# An antibody against a YopX domain, one mutant at a time

Our starting design was an antibody Fv whose two chains sat around a hairpin of the target, a YopX protein domain-containing protein from the Parcubacteria group. The heavy chain also reached across to the target's last helix.

Target: MKTIRTKSTKKGRDVSIVGEPINFRGIIYAPVNEQGVIFLFSKVHDDLGIKIEGIQQAYPDARGRRFNGRGWVEERIEFEYKASDFQTHGHDIEKCDIIVCWINDWQDCPIEVIELKNIIKEISK

Starting design: VH: EVQLVESGGGLVQPGGSLRLSCAASGFTFDVYYMTWVRQAPGKGLEWVSVINSSGNTYYADSVKGRFTISRHNSKNTLFLQMNSLRAEDTAVYYCARLHFRGGFDVWGQGTTVTVSS VL: DIQMTQSPSSLSASVGDRVTITCRASQSIDDHLNWYQQKPGKAPKLLIFAASSLDTGAPSRFSGSGSGTDFTLTISSLQPEDFATYYCQQNSRNTPITFGQGTKLEIK

In silico complex, binder last:
């Protein structure tokens, strides 16, 4: 995990912990948590052909539709910082179609993983 | 710069096997779905198989049970294992990249498979 | 399965002509329709995706329209390099991907 510290020039906040610089569509630094992944995903879901039908606090985090290689289907989407956090959180793989993460550290994951680190690299070409 | 190059085609007898390869370069292979499409001599295009970025696969009914699509992401390579080949499998086989929004936006030049006695 | 039927099967036209090619799906496919150009001995080339979006590598004289079951590819002013076979292709439903039978565009 690459993180850097940045200092604010404003009163009341001295240091923020952020990810490595990415400079992608108005996002200067990489995500360091799930909320950062969700925000970055909001910048790329159109490029991925994913239409969002809903966002919720409960598992799974989102519902969408996309082309899955054969047809347009409903997708149940969970956001994680690392793909393996899905397991740590005890989420049921039978109730999720896609994990969206910053870092895919899950070898042989039984469901599709979208690693945003690779996506923004590809889209930025 | 973005390229797909197929190999492994040839002449084979009915009932035989071949393994096609497709080498990818110039793009981030891991994030794309990959596909095989074939074209029999003088005929139109026919979708054969697709594999998503996580390794899930789908097949046309005409090849289901006989063909296996696979990928090796660290080597940027797509494969098609073809078993129990038939004369109607004779075609040029193209590998193609599936654009995120659908559509096959990058194609190889194809490799020819001929199945005859 | 969703059948894709192209019309005409072939046509002859002169350089400078406006050309239209149609594609009909046996069921609604919304806008999940792509168009390809293929020259003899060459791989297909994507022209249009999502019914009407022009692919980056395609000339601006190509345009696509339609939704549901009826789709049209238009070439506004035919060029010598446009003589080829054109295919439509759907990827809408959780069913096999299918192509139309092709439309051969020839020099008149």

Every complex here was modeled, and every outcome was predicted from those models rather than measured. Numbering is sequential along each chain.

Both chains touched the hairpin at target Phe67, while light-chain His32 hydrogen-bonded to target Trp72. Two target glutamates offered further footholds: Glu112 for heavy-chain Tyr33 and Ser53, and Glu122 for heavy-chain Thr28 and Tyr32. This design was our first baseline, the best design so far.

## Light-chain proline 96 to tryptophan

This CDR-L3 mutant ranked level with the baseline and was dropped. Tryptophan rested against target Arg70, which proline had only grazed, but light-chain Asn94 lost target Val73, perhaps cancelling the gain.

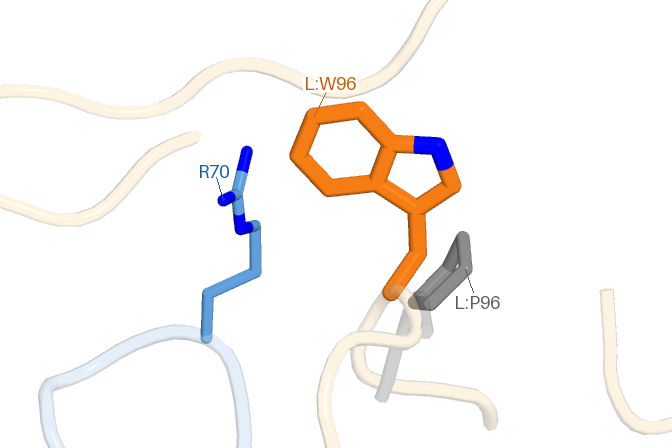
Light-chain proline 96 to tryptophan beside target Arg70, with the old side chain gray, the new one orange and the target blue. The close-ups each come from a single predicted structure, whose polar contacts are dashed; the text counts only contacts that most of the models share.

## Light-chain arginine 93 to asparagine

The predicted effect was neutral, so the baseline stood. Both side chains merely skimmed target Gly71 and Trp72, suggesting a peripheral position. The contact with target Val73 disappeared again.

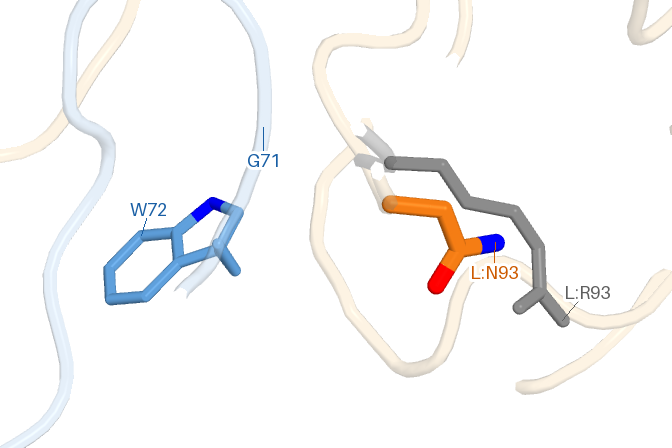
Light-chain arginine 93 to asparagine, near target Gly71 and Trp72.

## Heavy-chain tyrosine 33 to arginine and serine 53 to lysine; light-chain threonine 95 to isoleucine

This mutant ranked far lower and could not be placed reliably. Both original heavy-chain residues had hydrogen-bonded to target Glu112, and the tyrosine also to target Arg66. Positive charges might seem suited to a glutamate, but they may have repelled that arginine while sacrificing the ring's packing.

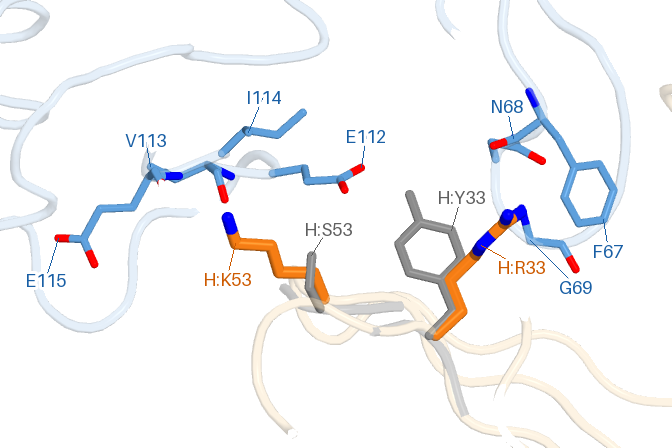
Heavy-chain Arg33 and Lys53 mutations, overlaid on the earlier pose near target Glu112.

## Heavy-chain serine 54 to alanine and arginine 101 to lysine; light-chain proline 96 to tryptophan

By the model, this mutant was more likely to bind, and it became the baseline. In CDR-H3, arginine had leaned on target Gly49, whereas lysine reached target Asp46 and Asp47, forming a salt bridge with Asp46. Alanine stayed against target Glu112 but gave up serine's hydrogen bond to the target Val113 backbone. Tryptophan hardly touched the target. The salt bridge plausibly helped, though no mutant isolated it.

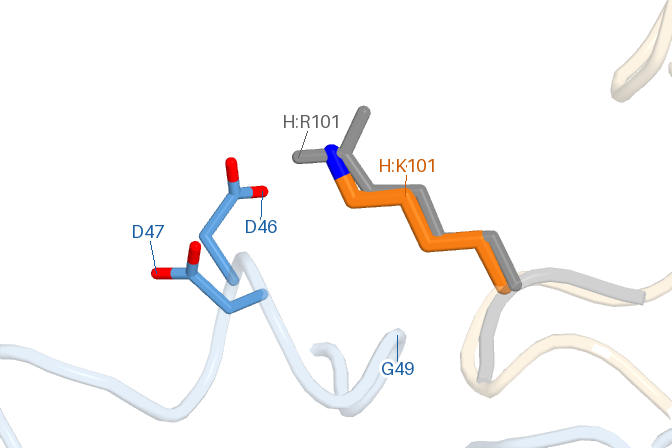
Heavy-chain arginine 101 to lysine, with target Asp46, Asp47 and Gly49.

## Heavy-chain tyrosine 58 to aspartate

The ranking hardly moved, and tyrosine stayed. Both residues lay against target Arg70 from CDR-H2, and aspartate added a salt bridge. That bridge may only have compensated for the lost ring.

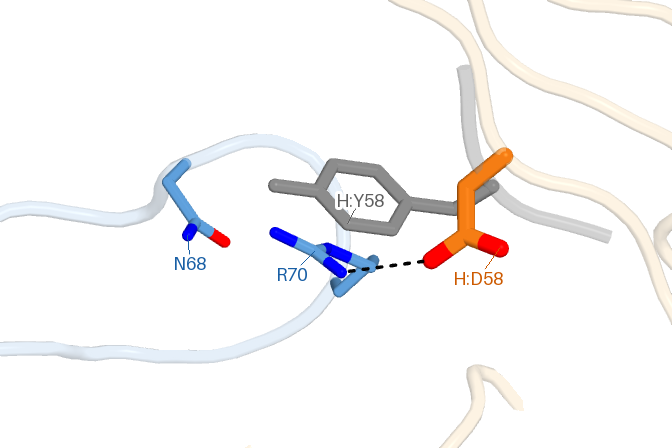
Heavy-chain tyrosine 58 to aspartate, beside target Asn68 and Arg70.

## Heavy-chain tyrosine 58 to lysine and arginine 97 to asparagine; light-chain serine 92 to asparagine

The predicted effect was strongly negative, and the pose became uncertain. Lysine may have repelled target Arg70, the tyrosine's former partner. Heavy-chain Arg97 had scarcely met the target, but could have supported the base of CDR-H3.

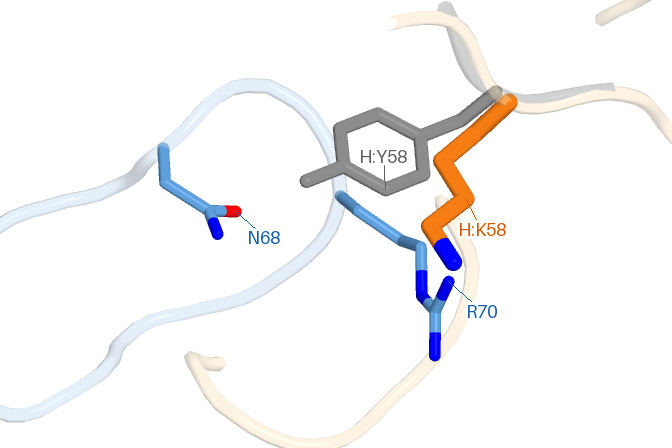
Heavy-chain tyrosine 58 to lysine, overlaid on the earlier pose near target Arg70.

## Heavy-chain phenylalanine 27 to proline, phenylalanine 100 to leucine and lysine 101 to leucine

This combination was far inferior by the score, with no dependable pose. It removed the ring that had met target Leu48 and the charge paired with target Asp46. Proline might also have distorted CDR-H1, so we cannot single out a cause.

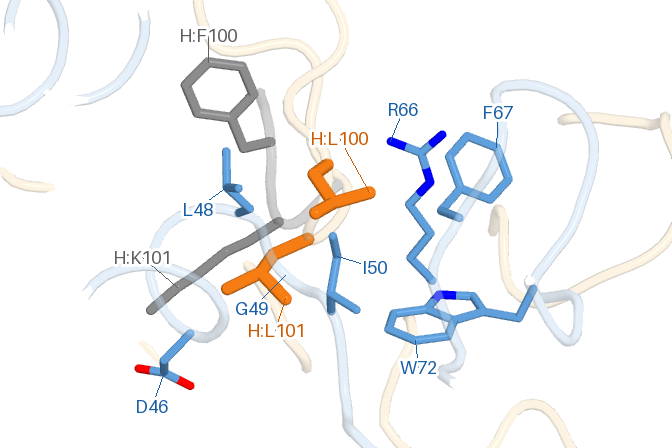
Heavy-chain Leu100 and Leu101 mutations, overlaid on the earlier pose near target Asp46 and Leu48.

## Light-chain histidine 32 to leucine

This CDR-L1 mutant ranked lower. Leucine still pressed against target Trp72 but could not make histidine's hydrogen bond. Since nothing else was mutated, we can infer that hydrophobic contact alone was a poorer match here.

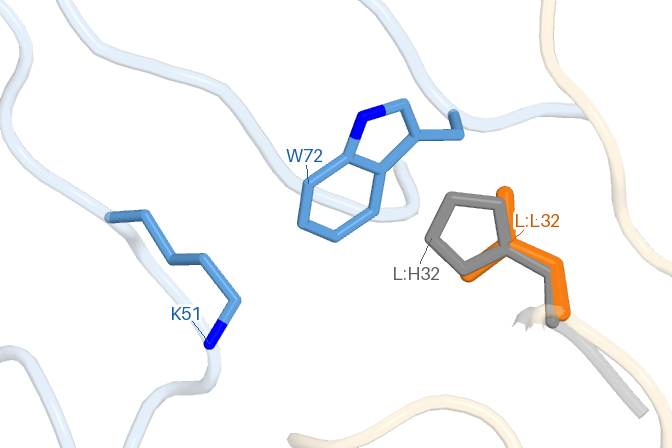
Light-chain histidine 32 to leucine, with target Lys51 and Trp72.

## Heavy-chain tyrosine 32 to arginine, serine 53 to alanine and arginine 97 to serine

The model found this mutant much less likely to bind and gave no trustworthy placement. Tyrosine had both packed against and hydrogen-bonded to target Glu122, while the other two residues made only marginal contact in this baseline. Losing the tyrosine was one possible cause, and altered loop shape another.

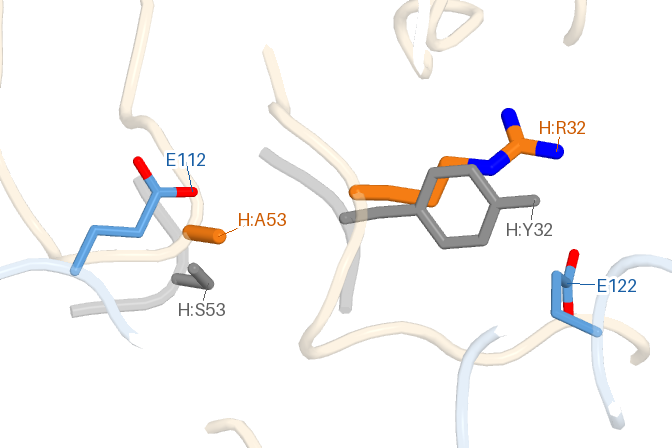
Heavy-chain Arg32 and Ala53 mutations, with target Glu112 and Glu122.

## Heavy-chain valine 31 to isoleucine; light-chain histidine 32 to phenylalanine and threonine 95 to serine

Together these ranked far lower. Isoleucine touched target Glu122 where valine had touched Ile119, and serine loosened threonine's contact with target Arg70. Phenylalanine, like leucine before it, met target Trp72 without a hydrogen bond, which probably contributed.

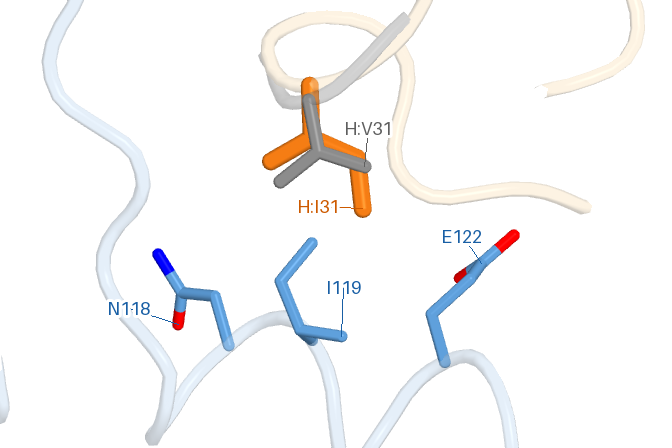
Heavy-chain valine 31 to isoleucine, near target Ile119 and Glu122.

## Heavy-chain leucine 98 to phenylalanine; light-chain aspartate 31 to asparagine and isoleucine 97 to proline

Here the predicted effect was sharply negative, leaving the pose unresolved. Aspartate had only brushed target Lys51, but leucine and isoleucine had both nestled against target Phe67. A bulkier ring and a constrained backbone may have spoiled that fit.

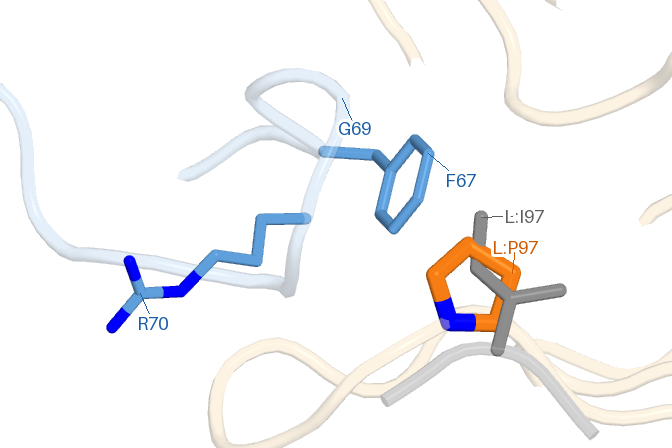
Light-chain isoleucine 97 to proline, overlaid on the earlier pose near target Phe67.

## Heavy-chain valine 31 to isoleucine and serine 53 to threonine; light-chain threonine 95 to proline

This mutant was superior by the score, and all three mutations entered the baseline. Isoleucine now spanned target Ile119 and Glu122, and heavy-chain Thr53 restored the hydrogen bond to target Glu112 that serine had stopped making. Proline gave up the contact with target Arg70. Elsewhere, heavy-chain Asn52, Ala54 and Tyr58 gained contacts with target Glu112, Ile111 and Gly69, respectively, suggesting a better-seated CDR-H2. Notice that the same isoleucine had appeared in a much poorer mutant, so its companions mattered.

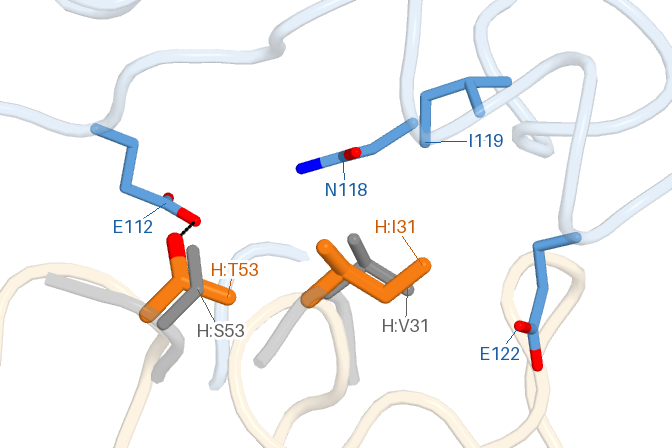
Heavy-chain Ile31 and Thr53 mutations, with target Glu112, Ile119 and Glu122.

## Heavy-chain phenylalanine 27 to proline, tyrosine 32 to aspartate and leucine 98 to phenylalanine

Binding became far less likely, by the model, and no reliable pose emerged. Aspartate replaced a hydrogen-bond partner of target Glu122 with a potentially repulsive charge. The other two mutations had each appeared in poor mutants already, but never alone.

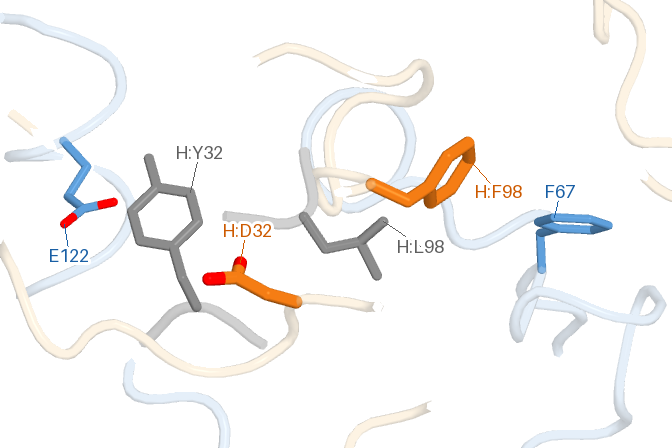
Heavy-chain Phe98 and Asp32 mutations, with target Phe67 and Glu122.

## Light-chain histidine 32 to phenylalanine, asparagine 91 to tyrosine and tryptophan 96 to proline

This set ranked lower than the baseline. Tyrosine retained asparagine's contact with target Phe67, but proline lost tryptophan's hold on target Arg70 and Gly71, and heavy-chain Tyr58 left target Gly69. Once again, the hydrogen bond to target Trp72 was missing, making it a recurring suspect.

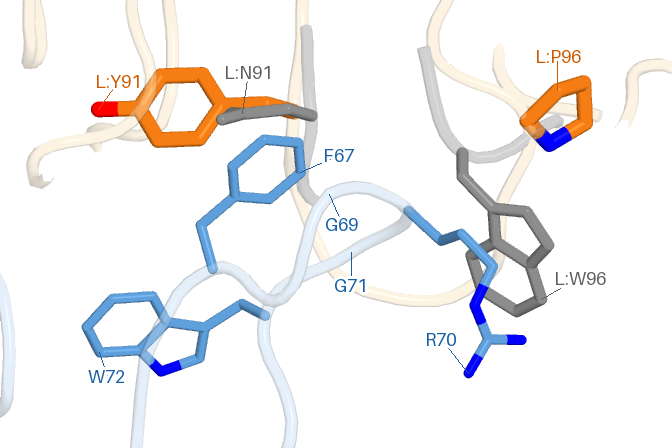
Light-chain Tyr91 and Pro96 mutations, with target Phe67, Arg70 and Gly71.

## Light-chain aspartate 31 to glutamine

By the score, this was about a tie, and aspartate remained. In this baseline it formed a salt bridge with target Lys51, whereas glutamine found no lasting partner. That bridge apparently contributed little.

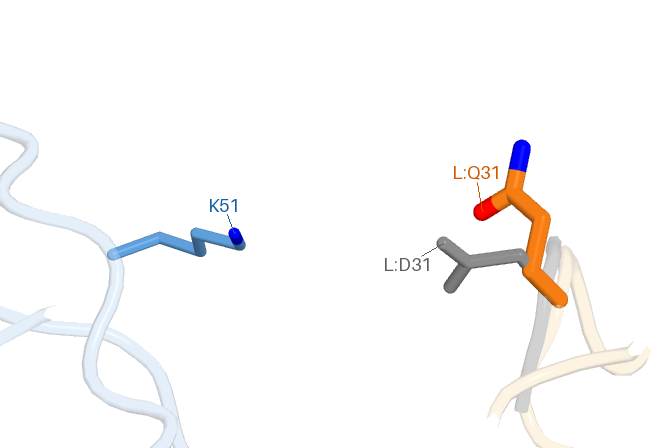
Light-chain aspartate 31 to glutamine, beside target Lys51.

## Light-chain tryptophan 96 to proline

The predicted effect of this reversion was positive, and it was kept. Tryptophan had covered target Arg70 and Gly71; proline settled against Phe67, Gly69 and Arg70. Light-chain Ser92 gained a backbone-to-backbone hydrogen bond with target Trp72, although heavy-chain Tyr33 lost target Gly69. Proline and tryptophan had tied in the starting design, so the preference probably depended on context, perhaps the neighboring light-chain Pro95.

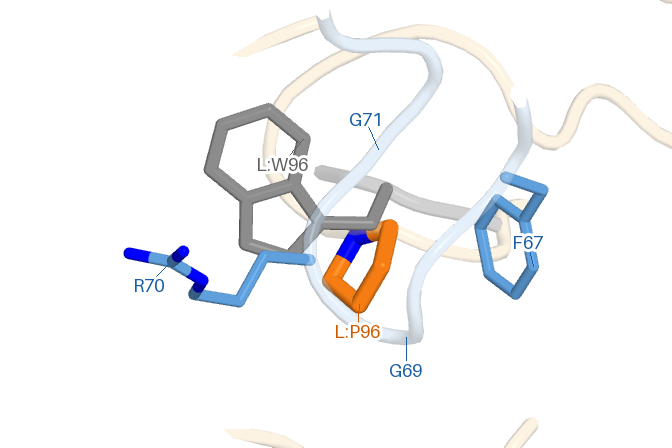
Light-chain tryptophan 96 to proline, with target Phe67, Gly69, Arg70 and Gly71.

## The final design and what this target wanted

That last mutant was the best overall, ranking far higher than the start, with a confidently predicted interface. It carried heavy-chain Ile31, Thr53, Ala54 and Lys101, plus light-chain Pro95.

Final design: VH: EVQLVESGGGLVQPGGSLRLSCAASGFTFDIYYMTWVRQAPGKGLEWVSVINTAGNTYYADSVKGRFTISRHNSKNTLFLQMNSLRAEDTAVYYCARLHFKGGFDVWGQGTTVTVSS VL: DIQMTQSPSSLSASVGDRVTITCRASQSIDDHLNWYQQKPGKAPKLLIFAASSLDTGAPSRFSGSGSGTDFTLTISSLQPEDFATYYCQQNSRNPPITFGQGTKLEIK

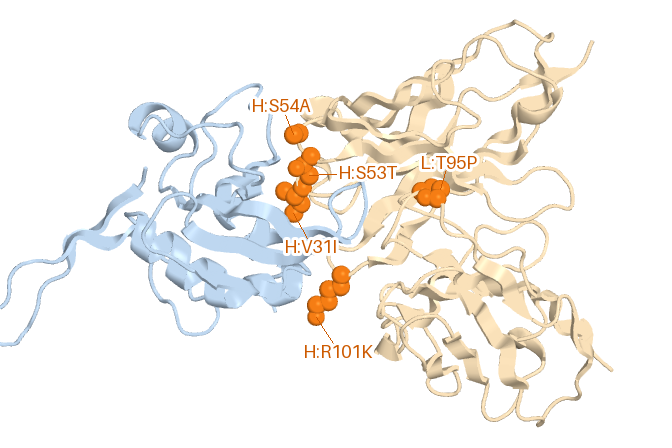
The final complex, with the target pale blue, the binder pale orange and side chains differing from the start as orange spheres.

So what did the predictions favor? At the hairpin, they favored aliphatic side chains around target Phe67: heavy-chain Leu98, light-chain Ile97 and, in the final setting, light-chain Pro96. Target Trp72 was best served by light-chain His32, which could both pack and hydrogen-bond.

On the heavy chain, the favored design offered hydroxyl groups to the target's glutamates, with Thr28 and Tyr32 meeting target Glu122, and Tyr33 and Thr53 meeting target Glu112. Hydrophobic heavy-chain Ile31 and Phe100 covered target Ile119 and Leu48, while heavy-chain Lys101 paired with target Asp46.

The predictions argued against purely hydrophobic replacements for light-chain His32. With evidence only from combined mutations, they also disfavored charges at heavy-chain positions 32 and 33, lysine facing target Arg70, and heavy-chain Pro27 or Phe98. Gaining a salt bridge to target Arg70 or losing one to target Lys51 changed little, so close fit and well-placed hydrogen bonds looked like better guides than charge pairing alone.